# Designing a minibinder for ribosomal protein uL23

The target is large ribosomal subunit protein uL23 from Candidatus Paceibacterota.

Target sequence: MNHKIIRKPVVTEKTIARANSDNVYTFEVSRTADKNAIKAAIEETYGVTVLAVNNVMRPKTLKRTGQKRLTSLTPKTKKALIKLKNGETIALFDVGGSK

Starting binder sequence: SEEEEREFREKREIFLTVERLLLRSLRRAMRRLRREGARRPVREALGRIRRFLAQMARLHPRVYEELAPEMRRRVERVMREN

Structure prediction before any mutation:
Amino acid sequence: MNHKIIRKPVVTEKTIARANSDNVYTFEVSRTADKNAIKAAIEETYGVTVLAVNNVMRPKTLKRTGQKRLTSLTPKTKKALIKLKNGETIALFDVGGSK
Amino acid sequence: SEEEEREFREKREIFLTVERLLLRSLRRAMRRLRREGARRPVREALGRIRRFLAQMARLHPRVYEELAPEMRRRVERVMREN
């Protein structure tokens, strides 16, 4: 069973704005992928230089108060914020802004 | 395989999302050309479309082959209608 590290780019008006203003790109990645694996996968796939990888969201957890809450299944993926070297872009996010 | 079909559908949805945004940007650029005579925004919008299509052709050729012809027709329509 092949599990891809990069599941898909997350392309929305918010993520595009962040790419344009901060050179930070948002991807859905395997939950089990570490930062080095994510960096390598992005660099190989898009031919870019990754300066940093940060997880966007903490895993959902039940609160310790004991309140009943329906826990949705933990997603098998997570979001990662990918900082690129200045001057480099990923075309999928370059839809209407210039730096 | 089932994984390949799921990946195809996911990339197809991404293509359509980006296409919509690129066409919106092109329409805005064409309005500026008509209103102000500014040609640079159109040139830049077309450049972004070309780069997007090149990236899709390289990374997701099946999606590109299925969707790029219609996207090209939509681009031509936007240019013609303005």

All structures and binding effects described here are predicted by computation, and none has been measured.

## 1. T17->V

Binder T17, on helix 1, grazes target V11, and the change swaps its hydroxyl for a methyl group. The variant comes out behind the starting design in the prediction. It has no reliable bound pose, so contacts cannot explain the cost of so small a change.

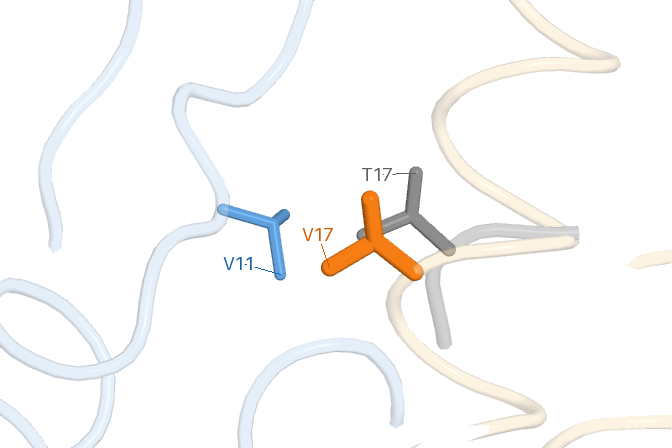
T17->V beside target V11, with the old side chain in gray, the new one in orange and the target in blue. Only one of the repeated predictions is pictured each time, with dashes for its possible hydrogen bonds; the text goes by what most predictions agree on, which may be fewer bonds.

## 2. V18->L

Leucine lengthens binder V18, which lightly touches target V11, L92 and V95. The calculation strongly disfavors this change. The binder can no longer be placed with confidence, perhaps because the longer side chain does not fit among these hydrophobic neighbors.

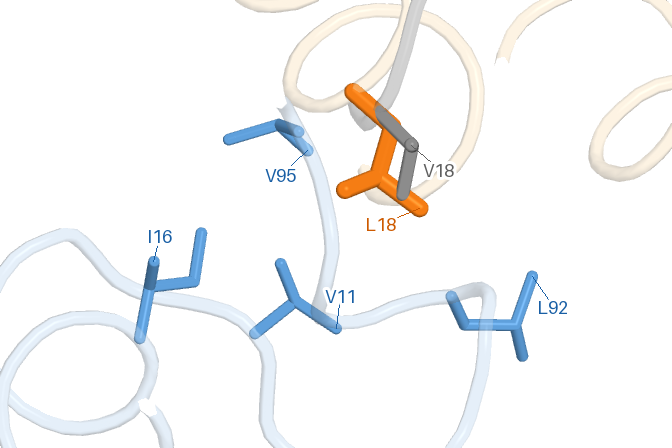
V18->L with target V11, I16, L92 and V95.

## 3. E7->D

Binder E7, on helix 1, lies against target K4 and forms a salt bridge with it. Aspartate keeps the charge on a shorter side chain. This variant comes out ahead in the prediction and becomes the running best. D7 has no lasting contact with the target, so the salt bridge seems dispensable, though the contacts do not explain the gain.

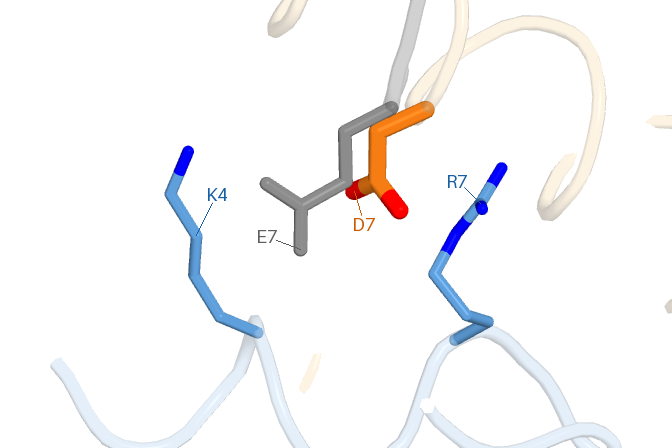
E7->D near target K4 and R7.

## 4. R48->Y, F52->D and R58->T

On binder helix 2, R48 rests along target D94, V95 and G96, F52 meets target L92, and R58 hydrogen-bonds to the backbone of target T45. Replacing all three is strongly disfavored by the calculation. No dependable pose emerges. Putting a carboxylate against a leucine and removing two arginines could each hurt, but their effects cannot be separated here.

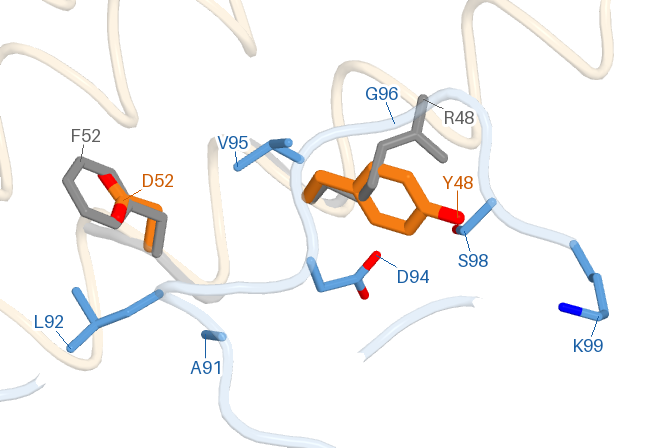
R48->Y and F52->D laid onto the earlier design's pose, with target residues including L92, D94, V95 and G96.

## 5. V18->T

Threonine keeps the branched shape of binder V18 while bringing a hydroxyl to its faint contact with target V11, L92 and V95. In the prediction, it falls behind the running best. T18 sits against target L92 and hydrogen-bonds to its backbone, while binder L21 gains contact with target E13. The new bond may not repay the cost of putting a polar group in hydrophobic surroundings.

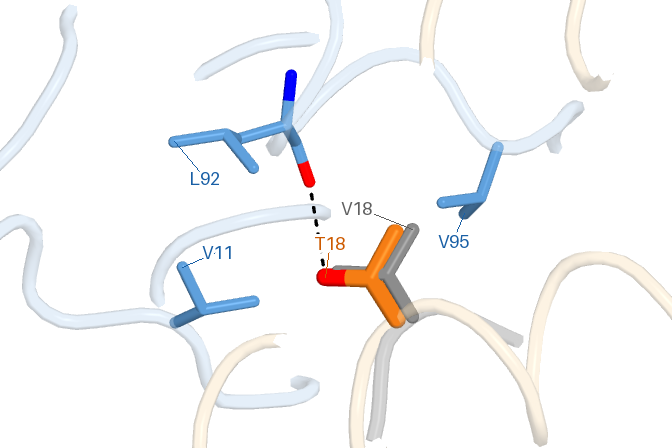
V18->T with target V11, L92 and V95.

## 6. A68->G

Binder A68, on helix 3, makes no persistent contact with the target. Removing its methyl group leaves the prediction about level, and the running best stays. G68 also sits clear of the interface. Elsewhere, binder K11 gains a hydrogen bond to the backbone of target R7, with no evident net benefit.

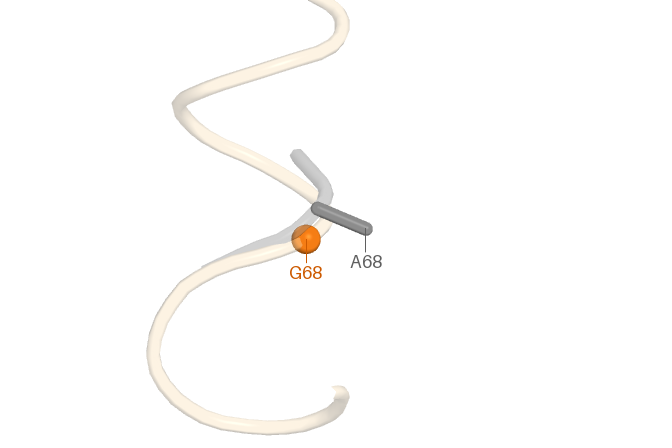
A68->G, with no target residue near enough to draw.

## 7. F52->I

Isoleucine replaces the ring of binder F52, which leans on target L92. The calculation rates the two designs about equally, so F52 is retained. I52 contacts target A91 and L92, while binder Q55 loses its contact with A91. Binder I14 now reaches target K8 and V11, and binder K11 bonds to the backbone of target R7. Position 52 appears to accept a hydrophobic side chain without an aromatic ring.

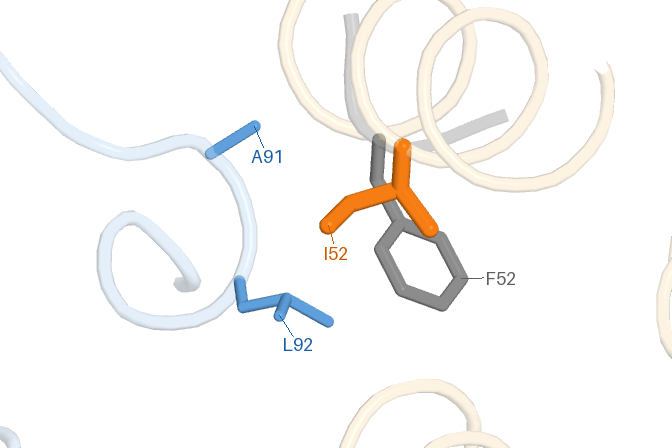
F52->I beside target A91 and L92.

## 8. R48->M

Binder R48 runs along target D94, V95 and G96, and methionine offers a flexible but uncharged substitute. The variant comes out far behind in the prediction. Its placement on the target is uncertain. Arginine's reach, or its positive charge near the acidic D94 and the loop backbone, is probably what methionine fails to supply.

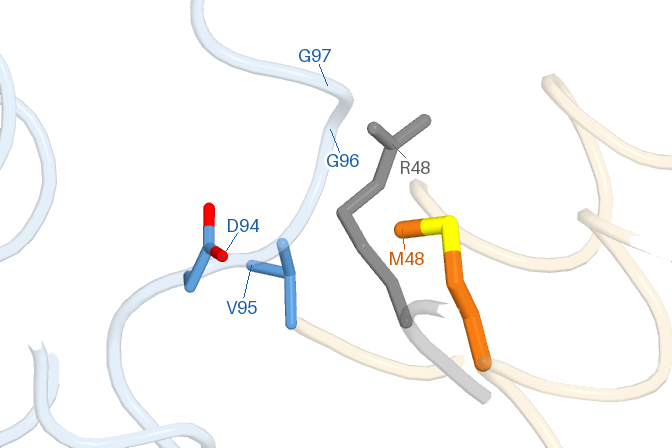
R48->M with target D94, V95, G96 and G97.

## 9. L53->A

This change trims binder L53, a helix 2 residue with no regular target partner. The predicted result is essentially unchanged, and the change is not kept. A53 has no such partner either, although the bond from binder K11 to the backbone of target R7 appears again. Leucine's bulk seems to matter little here.

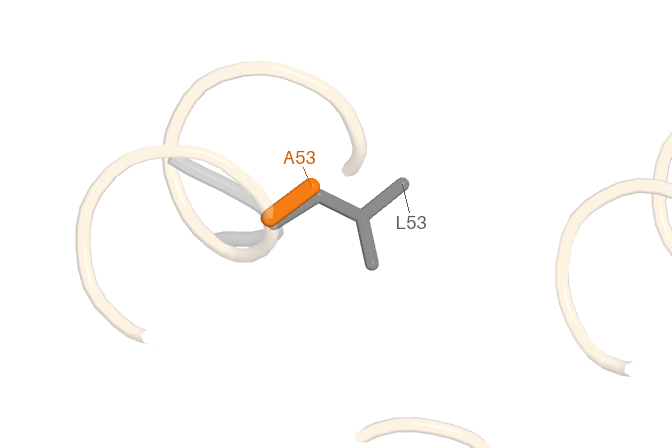
L53->A, with no target residue within drawing distance.

## 10. Q55->W

Binder Q55 nestles against target Y46 and A91 and hydrogen-bonds to the backbone of target L92. Tryptophan in its place is heavily disfavored by the calculation. No convincing bound arrangement is found, which suggests that a large, rigid ring cannot fit where the slender glutamine does.

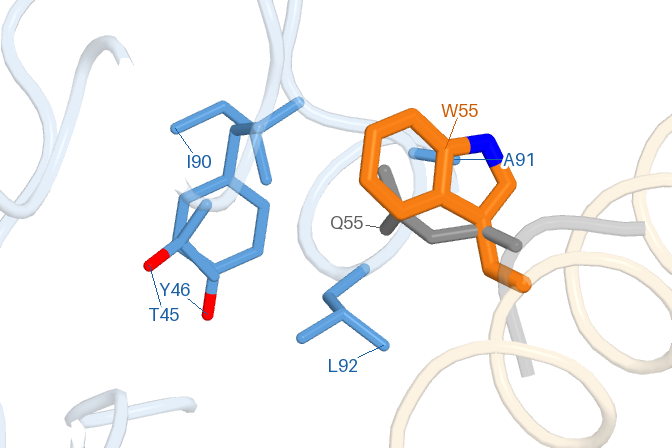
Q55->W among target T45, Y46, I90, A91 and L92.

## 11. Q55->V

A short hydrophobic side chain replaces binder Q55, which touches target Y46 and A91 and bonds to the L92 backbone. The variant comes out behind in the prediction. V55 contacts only target L92. Valine cannot hydrogen-bond through its side chain and is probably too short to reach glutamine's other partners.

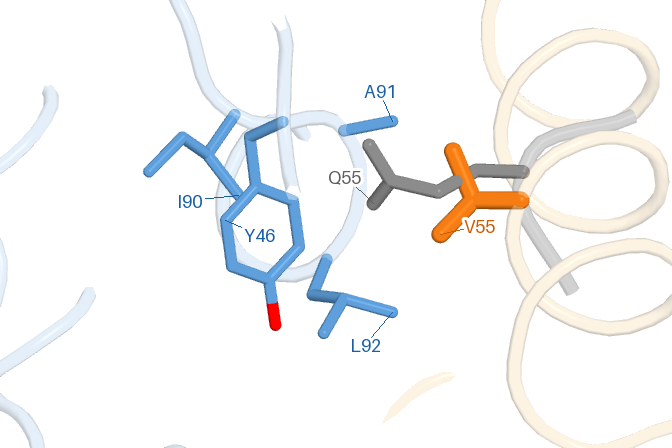
Q55->V with target Y46, I90, A91 and L92.

## 12. V18->I

Isoleucine adds a carbon to binder V18, which just brushes target V11, L92 and V95. The change is disfavored by the calculation. I18 makes fuller contact with target V11 and L92, so closer packing alone is no guarantee of improvement. Together with the leucine and threonine results, this suggests a site suited to a side chain that is both small and nonpolar.

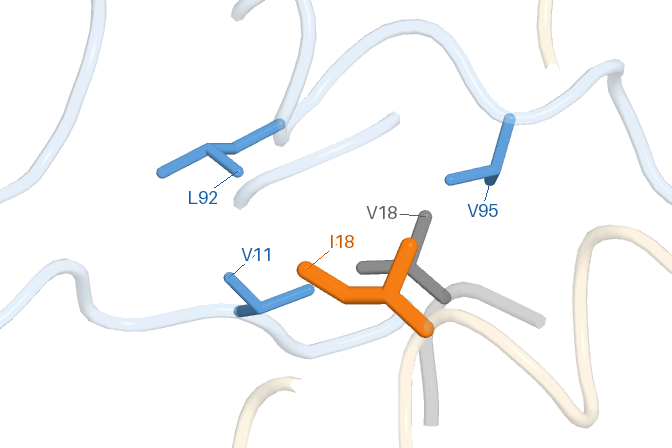
V18->I beside target V11, L92 and V95.

## 13. M56->W

Binder M56, on helix 2, has only a glancing contact with target L92. With tryptophan there, the design falls far behind in the prediction. W56 does settle against L92, so the target contacts leave the loss unexplained. One possibility is that its bulk strains the packing of the binder's own helices.

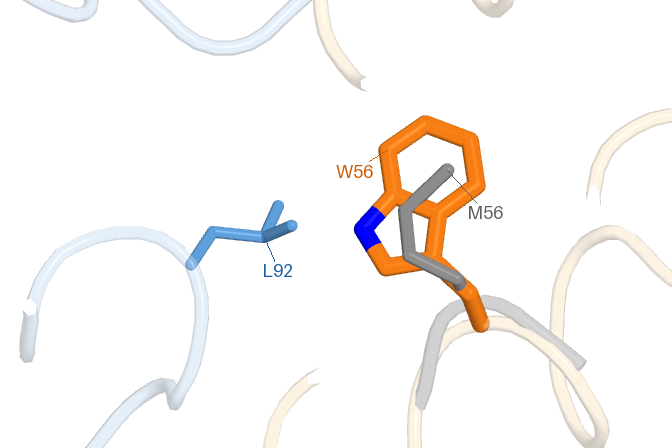
M56->W next to target L92.

## 14. R51->L

Binder R51 forms a salt bridge with target D94, and leucine removes its charge. The calculation disfavors this variant by a wide margin. No trustworthy pose remains. As with position 48, the likely lesson is that this acidic part of the target loop calls for a long, positive side chain.

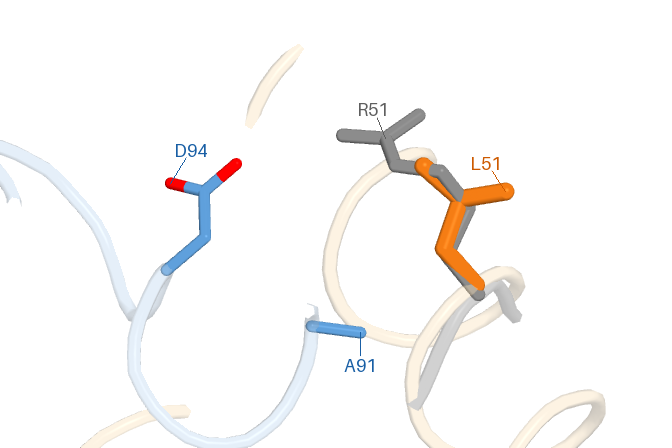
R51->L near target A91 and D94.

## 15. L53->E, Q55->E and M71->F

Of these binder residues, only Q55 consistently meets the target, at Y46, A91 and the L92 backbone. L53 lies on helix 2 and M71 on helix 3. The combination is favored by the calculation, and all three changes join D7 in the running best.

E55 stays against target Y46 and A91 and hydrogen-bonds to the backbones of both A91 and L92, while E53 and F71 remain off the interface. Binder R51 gains contact with target A91 and a hydrogen bond to target T89, and binder K11 bonds to the backbone of target R7. A carboxylate is a good acceptor for backbone NH groups, which may help, but no single change can be credited.

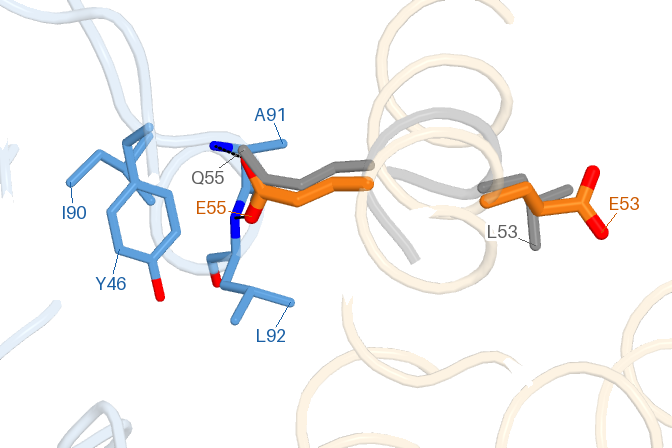
Q55->E and L53->E, shown with target Y46, I90, A91 and L92.

## 16. E55->F

Phenylalanine replaces binder E55, which touches target Y46 and A91 and bonds to the backbone at A91 and L92. The prediction puts this variant far behind the running best. F55 contacts all of those residues but makes no hydrogen bonds to them. Binder K11 loses its bond to target R7, and binder R51 loses target T89 and A91. The ring may push neighboring parts of the interface out of position.

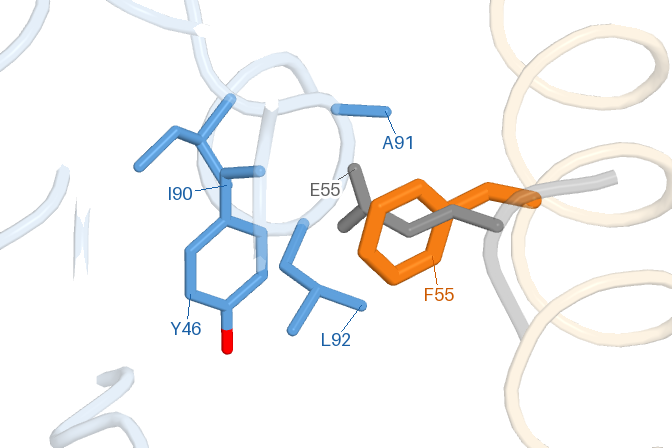
E55->F among target Y46, I90, A91 and L92.

## 17. K11->W

Binder K11, on helix 1, hydrogen-bonds to the backbone of target R7. Tryptophan here comes out ahead in the prediction and is carried into the running best. W11 lies against target P9 and L92, and binder E10 gains packing and a salt bridge with target K8. Meanwhile, binder E55 loses target Y46 and its backbone hydrogen bonds. Covering the nonpolar surface of P9 and L92 with a broad ring, helped by the new salt bridge, plausibly outweighs those losses.

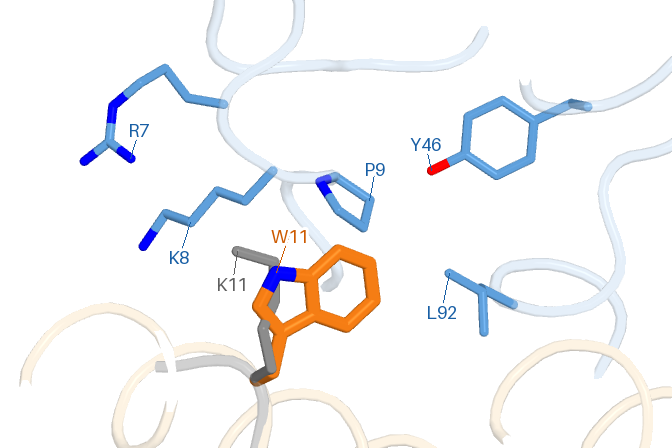
K11->W with target R7, K8, P9, Y46 and L92.

## 18. I14->W, R48->W and E55->W

Tryptophans replace binder I14, which contacts target P9, binder R48, which follows target D94 to G96, and binder E55, which meets target A91. The set is strongly disfavored by the calculation and is dropped. The binder has no well-defined pose. Earlier losses at positions 48 and 55 make both changes suspect, while the effect of I14->W alone is unknown.

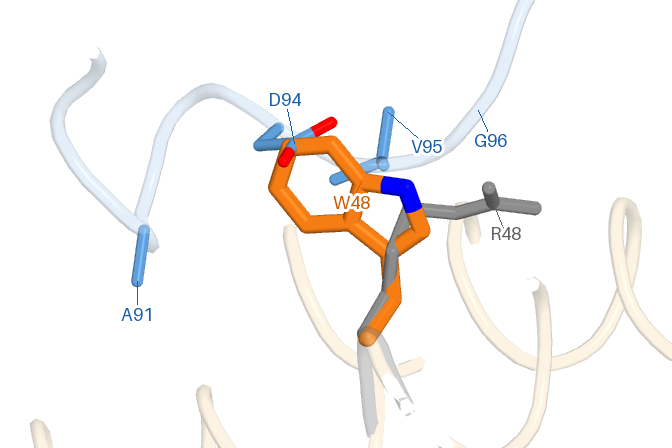
R48->W laid onto the earlier design's pose, with target A91, D94, V95 and G96.

## The final design and what the target wants

The best design is variant 17, which carries E7->D, K11->W, L53->E, Q55->E and M71->F. It comes out far ahead of the starting design in the prediction, with a confidently modelled interface.

Final binder sequence: SEEEERDFREWREIFLTVERLLLRSLRRAMRRLRREGARRPVREALGRIRRFEAEMARLHPRVYEELAPEFRRRVERVMREN

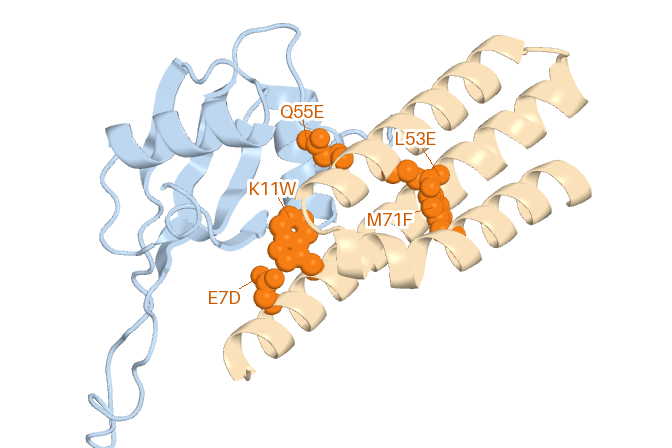
The whole final complex, with the target in pale blue, the binder in pale orange and side chains that differ from the start as orange spheres.

The predictions favor a hydrophobic center over target P9, L92 and V95. Binder W11 spans P9 and L92, with binder I14 also on P9, F52 and M56 on L92, and L21 and L22 on V95. Binder L59 extends the packing to target Y46. A broad aromatic ring suits position 11, phenylalanine and isoleucine serve about equally at 52, and valine fares best among the residues tried at 18.

Around this center, the favored design pairs opposite charges. Binder R48 and R51 face the target loop containing D94, and replacing either with a hydrophobic residue carries a large predicted cost. Binder E10 pairs with target R7 and K8, binder R24 pairs with target E13, and binder R58 bonds to the backbone of target T45, though none of these is tested alone. Position 55 does best with a slender polar side chain, glutamate or glutamine, and aspartate is preferred to glutamate at 7.

The predictions argue against removing the arginines at binder positions 48 and 51, placing aromatic rings or valine at 55, using tryptophan at 56 or valine at 17, and making position 18 larger or polar.